Mutating a minibinder against a TerB-C domain-containing protein

The surface this binder covers, on a TerB-C domain-containing protein from Gammaproteobacteria, is a long loop and parts of the neighbouring helices. It combines a patch of valine, tyrosine and proline side chains with many aspartates and glutamates. The binder is a helical protein of 89 residues.

Target sequence, possibly one domain of the full protein: MKNYPSLRNLLISIFSVDVGLEESDEIAALDSVLNDPVQRADIEDELRQLFQDSSISWSDLLENDEYVVYPADDEVDAKEYVVESLWNRVFPNEKVP

Starting binder: SLPGETPGEKRRRYAEETLKELAVLRRLVREILGEGLSEEEARKIVQRVLMAAKRNPVMAPVLQRLAENPGDERAERILRAFVKRLLGA

The two are predicted to dock like this:
């Protein structure tokens, strides 16, 4: 997550289990962040970079020493969660790369 | 994942289970290290302990058992010893 500081902040502050938000509150919190054009641009850039990054573990992105978000069964399941929870919400009119 | 379970249901079940595990670990960490930790410091320590336990094939089921059965004295003794060792206490 060193290359993805804005995404890391989203995962820690909104999506982590210990924050305790239900899905509708997560969506509202993400929308609030995305209303700031600087934060939106950073998040969009990092998401595009992330989906081109062949070196990352999608499951470690969601479950690690900093936070726990989703107990993916494998890399495919983990990536699908990120697509649903982040990509599709940030880029609703774009296909996943 | 459970048969027929949606990703949303899986995530909700995971959150419920993990909050119980966190509650157990918060209690143990506080008992071992005392009340001198800030909330932020305690959260970080508990998160690291959670992941260490989850990644240990022997401790993961012990943590899960204690989280579901808080009066299980054997599970508590085993997990407490693990946490003490991990924290260097």

Structures and outcomes here are computed, not measured, with each effect judged by how a model rates one predicted interface against another. Every mutant is made from and compared with the baseline, meaning the best design so far. Mutations are always in the binder, which starts out touching the target through helices 1 and 2.

Leu19Lys + Arg55Lys is expected to be a weaker binder than the starting design. Leu19 in helix 1 rests against target Val17, and Arg55 in helix 2 forms a salt bridge with target Asp65. Both lysines only graze those partners, so keeping the charge at 55 does not keep the bridge. Either loss could be responsible.

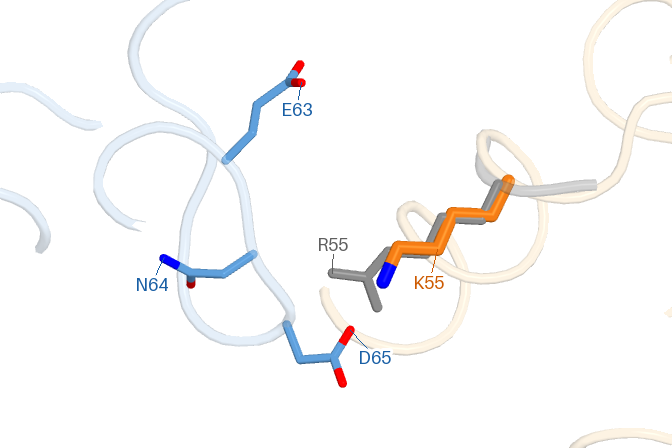
Arg55Lys, with the old side chain in gray, the new one in orange, and target Glu63, Asn64 and Asp65 in blue. Dashes in these pictures mark polar contacts in a single prediction; only those that persist from model to model count as bonds in the text.

Leu22Thr + Met51His is far less likely to bind, by the model. In the baseline, Leu22 of helix 1 just brushes target Asp18, while Met51 of helix 2 lies against target Glu63 and Asn64. Histidine may fit there less well than flexible methionine, but the model cannot place this mutant reliably, so there are no new contacts to check.

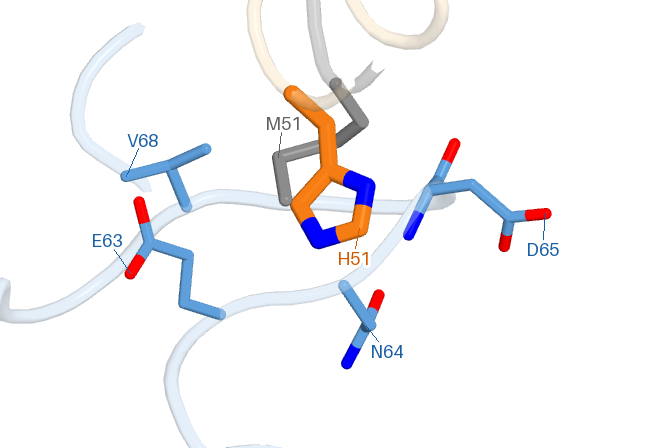
Met51His beside target Glu63, Asn64, Asp65 and Val68.

Leu50Phe alone gives a weaker predicted binder. Either side chain at this helix 2 position contacts target Val68, but with phenylalanine, binder Tyr14 loses its packing against target Val69. The larger ring may be disturbing the fit nearby.

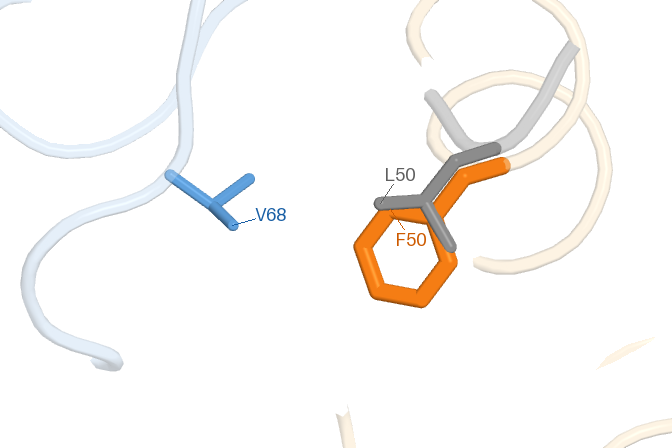
Leu50Phe next to target Val68.

With Tyr14Trp + Leu19Thr, predicted binding is about unchanged, and the baseline stays. Tyr14 in helix 1 lies against target Val17, Val68, Val69, Tyr70 and Pro71 and hydrogen bonds to target Glu63. Tryptophan keeps the packing without the hydrogen bond, while Thr19 hardly reaches target Val17. Either those losses cost little or the broader ring makes up for them.

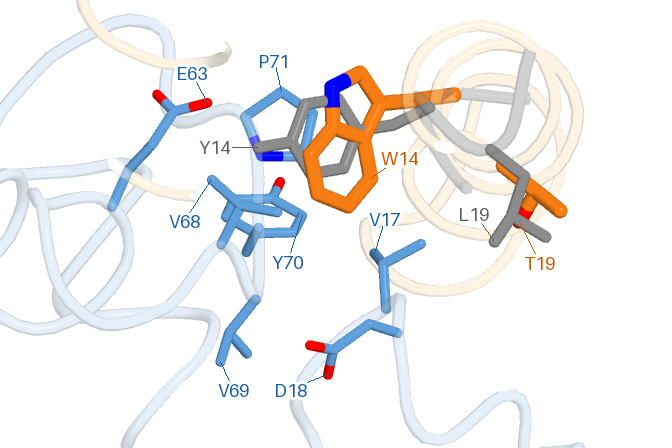
Tyr14Trp + Leu19Thr with target Val17, Asp18, Glu63 and Val68 through Pro71.

The model finds Leu19Val + Lys54Phe less likely to bind. The shorter valine gives up most of the contact with target Val17, and position 54 in helix 2 only skims target Glu63 before and after. Since shortening residue 19 is tolerated alongside Trp14, removing a positive charge near a glutamate may be part of the cost.

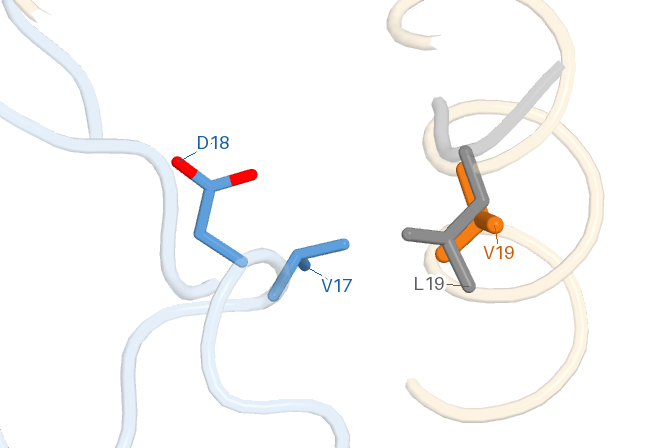
Leu19Val near target Val17 and Asp18.

Tyr14Leu + Lys54Asn is expected to bind more weakly. Leu14 still touches target Tyr70 and Pro71 but loses the valines and the hydrogen bond to target Glu63, which Asn54 scarcely reaches. Binder Lys10 also loses its contacts with target Tyr70 and Pro71, although binder Thr18 picks up target Val68. Set beside the tryptophan mutant, this suggests that position 14 needs the breadth of an aromatic ring.

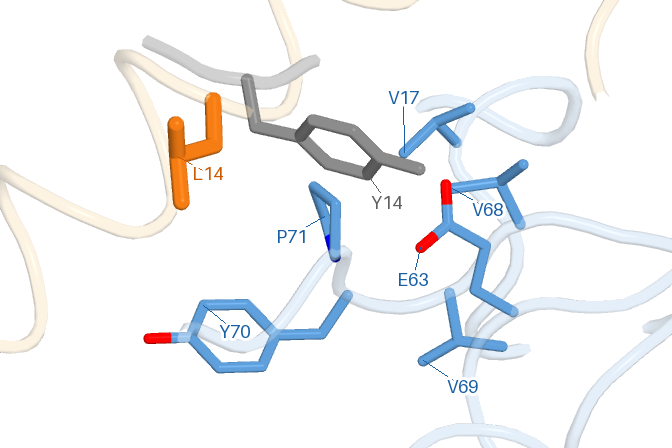
Tyr14Leu with target Val17, Glu63 and Val68 through Pro71.

Arg11Gln + Arg43Asn lowers the modelled likelihood of binding. In helix 1, Gln11 retains the arginine's packing against target Tyr70 and Tyr81 and its hydrogen bond to the backbone of target Val69. It loses the salt bridge to target Glu26 and the backbone bond to target Phe15. In helix 2, Arg43 pairs with target Asp18 and bonds to the backbone of target Glu66, whereas Asn43 holds no lasting contact. Removing positive charges from an interface this acidic is a plausible cause.

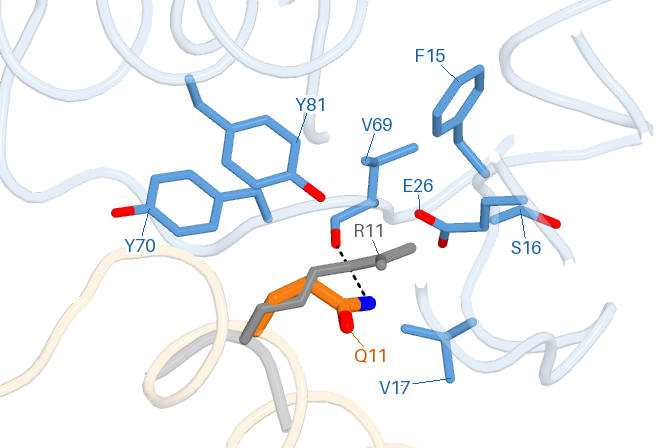
Arg11Gln among target Phe15, Glu26, Val69, Tyr70 and Tyr81.

Ser1Gly + Leu22Glu is predicted to be a much weaker binder. Ser1, at the tip of the chain, has only a glancing contact with target Asp73, as Leu22 does with target Asp18. The mutant has no dependable modelled complex, but repulsion between the new glutamate and that Asp18 is a reasonable guess.

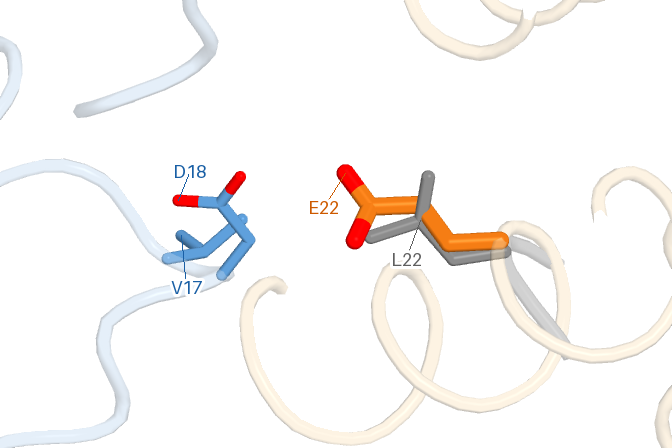
Leu22Glu near target Val17 and Asp18.

Leu22Lys + Ala81Lys is more likely to bind, by the model, and becomes the baseline. Lys22 turns a marginal contact with target Asp18 into a salt bridge. Binder position 81, in helix 4, has no stable contact before or after, so Lys22 looks the likelier contributor, though the pair is not separated.

Other contacts shift too. Binder Tyr14 gains a hydrogen bond to target Asp73, binder Thr18 settles against target Val68, and binder Lys54 pairs with target Glu63. Meanwhile binder Lys10 lets go of target Pro71, and binder Arg11 loses its backbone bond to target Val69.

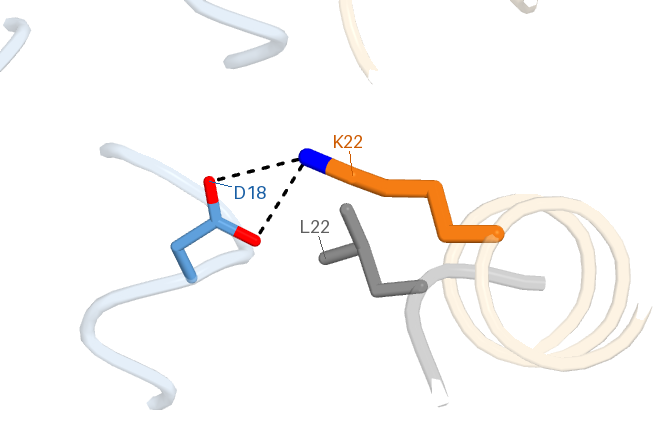
Leu22Lys beside target Asp18.

On this new baseline, Arg11Met + Lys54Arg is expected to be a far weaker binder. Arg11 here lies against target Tyr70 and Tyr81, close to the like charge of target Arg89. Methionine removes that charge but keeps only the Tyr70 contact. Arg54 preserves the bridge to target Glu63, which points suspicion at position 11. Binder Tyr14 also switches its hydrogen bond from target Asp73 back to Glu63, and binder Thr18 leaves target Val68.

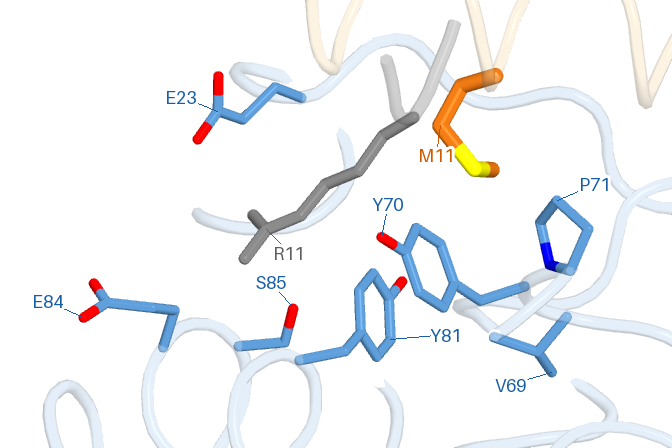
Arg11Met with target Glu23, Tyr70, Tyr81 and Glu84.

Lys10Arg + Arg11Met makes binding much less likely in the model. Lys10 in helix 1 touches target Tyr70 and forms salt bridges with target Asp73 and Asp77. Whether arginine could do the same is unclear, because the mutant's placement is uncertain. Met11 is shared with the previous mutant, again suggesting that losing Arg11 from the target's tyrosines is costly.

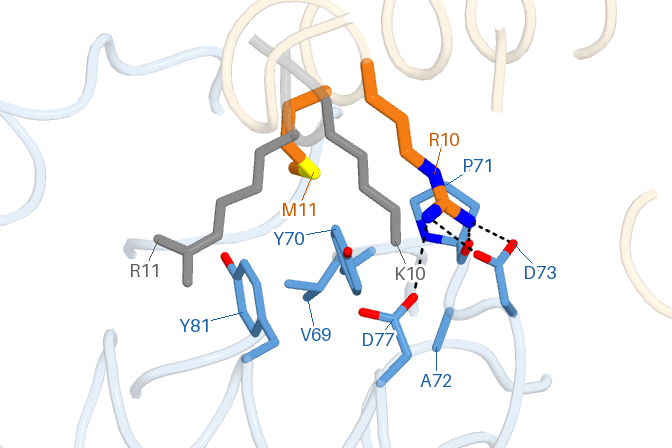
Lys10Arg + Arg11Met with target Tyr70, Pro71, Asp73, Asp77 and Tyr81.

For Lys10His + Arg55Ile, the prediction is a much weaker binder. The original residues bridge to target Asp73 and Asp77 from helix 1 and to target Asp65 from helix 2. No trustworthy complex emerges, but a mostly neutral histidine and a nonpolar isoleucine are unlikely to replace those charge pairs.

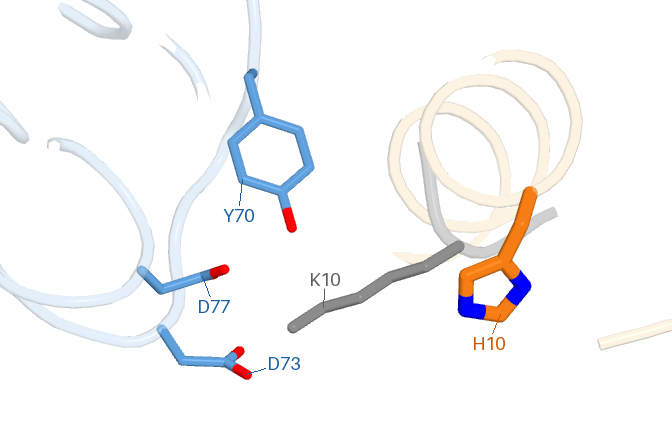
Lys10His near target Tyr70, Asp73 and Asp77.

Lys22Asp + Arg43His is far less likely to bind, by the model. Lys22 is the partner of target Asp18, while Arg43 in this baseline only brushes target Asp18 and Glu66. The model does not settle on a position for the mutant. As with Glu22, an acid facing an acid is the probable trouble, though His43 may contribute.

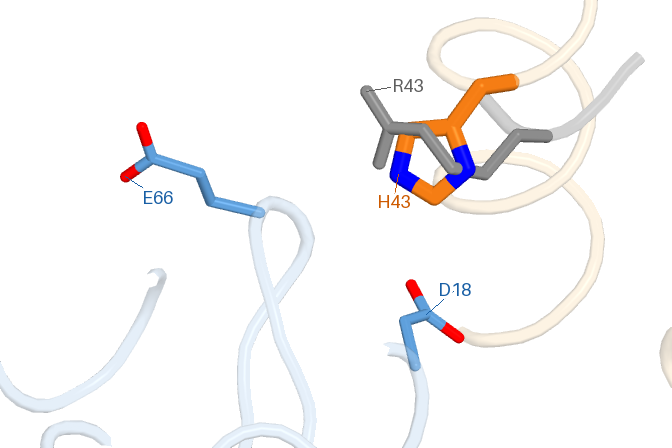
Arg43His with target Asp18 and Glu66.

Arg43Lys + Glu68Ala is expected to be a stronger binder, and both mutations are carried forward. Lys43 gives up even the arginine's faint contacts, and binder position 68, in helix 3, has no persistent contact in either form. The contacts do not explain the gain. Removing a negative charge might suit an acidic target, but that is conjecture.

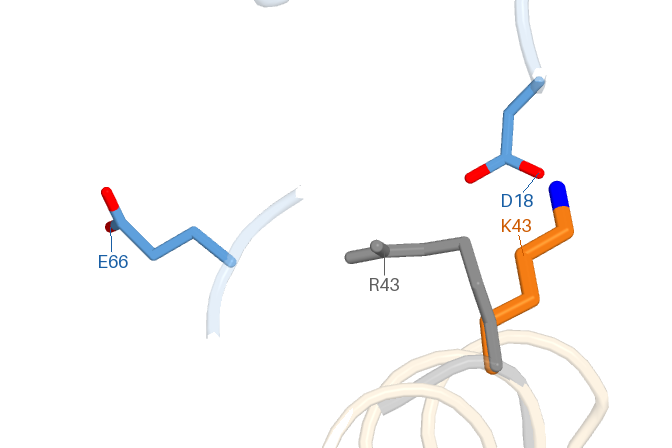
Arg43Lys with target Asp18 and Glu66.

Tyr14Thr on its own leaves a far weaker predicted binder. The baseline tyrosine lies across target Tyr70, Pro71 and Asp73 and hydrogen bonds to the last of these. The mutant cannot be positioned with confidence, but a small, branched threonine presumably cannot span that loop. This time the effect belongs to position 14 alone.

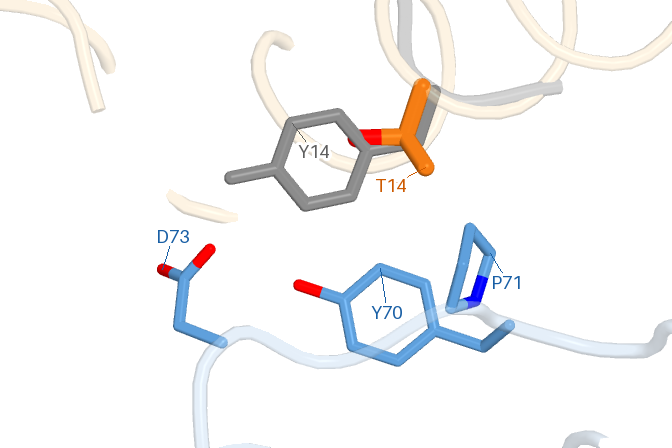
Tyr14Thr laid onto the earlier design's pose, with target Tyr70, Pro71 and Asp73.

The model rates Leu19Gln + Gln47Met much less likely to bind. Gln47 in helix 2 hydrogen bonds to the backbone of target Asn64 and Tyr67 and nestles against target Asp65, Glu66 and Tyr67. Methionine has no amide, and keeps only the packing with Asp65 and Tyr67. Gln19 trades contact with target Val17 for a hydrogen bond to target Asp18. Binder Tyr14 also loses target Tyr70 and Asp73, while binder Lys10 gains target Tyr70 and Pro71. The missing backbone bonds are a likely cost, though either mutation could be to blame.

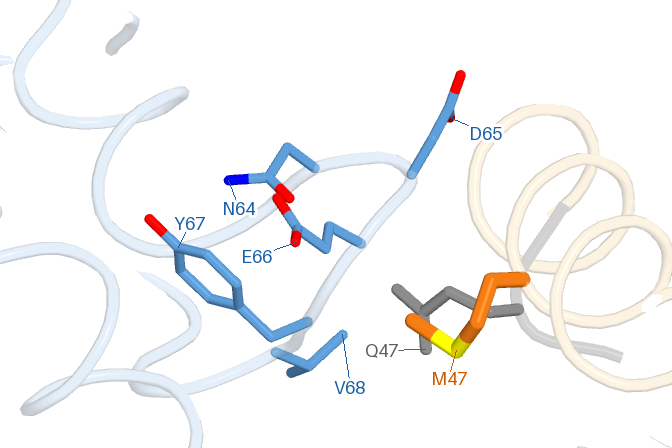
Gln47Met along the target loop from Asn64 to Val68.

Ala15Arg is predicted to be a stronger binder and takes over as the baseline. Alanine at this helix 1 position hardly reaches target Val17. Arginine lies against that valine, hydrogen bonds to the backbone of target Phe15 and Val69, and forms a salt bridge with target Glu26. These are the polar partners that binder Arg11 has in the starting design, so Arg15 appears to refill a site well suited to a guanidinium group. Binder Lys54 loses its packing against target Glu63 but keeps the salt bridge.

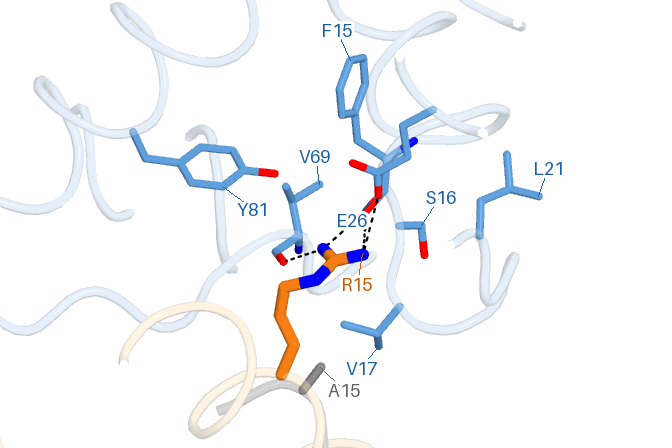
Ala15Arg among target Phe15, Val17, Glu26 and Val69.

The best design overall is therefore Ala15Arg + Leu22Lys + Arg43Lys + Glu68Ala + Ala81Lys. It is expected to be a far stronger binder than the start, and its interface is predicted with confidence.

Final binder: SLPGETPGEKRRRYREETLKEKAVLRRLVREILGEGLSEEEAKKIVQRVLMAAKRNPVMAPVLQRLAANPGDERAERILRKFVKRLLGA

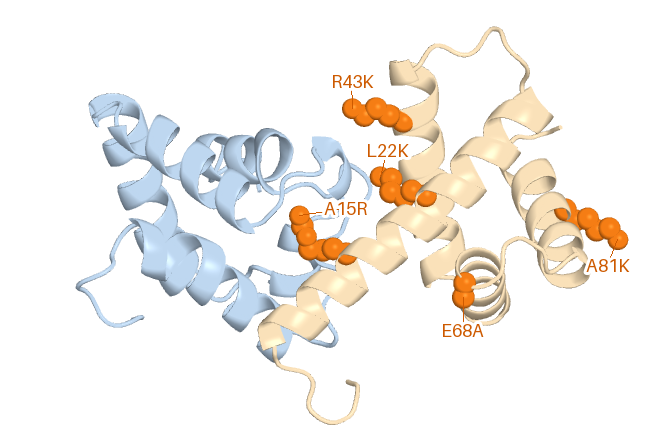
The whole final complex, with the target in pale blue, the binder in pale orange and the side chains that differ from the start as orange spheres.

For this target, the predictions favor an aromatic anchor surrounded by well-placed positive charges. On helix 1, that means tyrosine at 14 over target Tyr70, Pro71 and Asp73, with tryptophan a possible substitute. They favor arginine at 15 for target Glu26 and the nearby backbone, and arginine at 11 against target Tyr70 and Tyr81, where it also reaches target Glu84. Lysine at 10 serves target Asp73 and Asp77, and lysine at 22 serves target Asp18. Binder Thr18 and Leu19 cover target Val68 and Val17, respectively.

On helix 2, the favored design follows the target loop with glutamine at 47 for backbone hydrogen bonds, methionine at 51 for packing, and Lys54 and Arg55 for target Glu63 and Asp65. The predictions argue directly against threonine at 14 and phenylalanine at 50. On the less certain evidence of paired mutations, they also argue against leucine at 14, an acid at 22, losing the amide at 47, and removing the positive charge at 10, 11 or 55.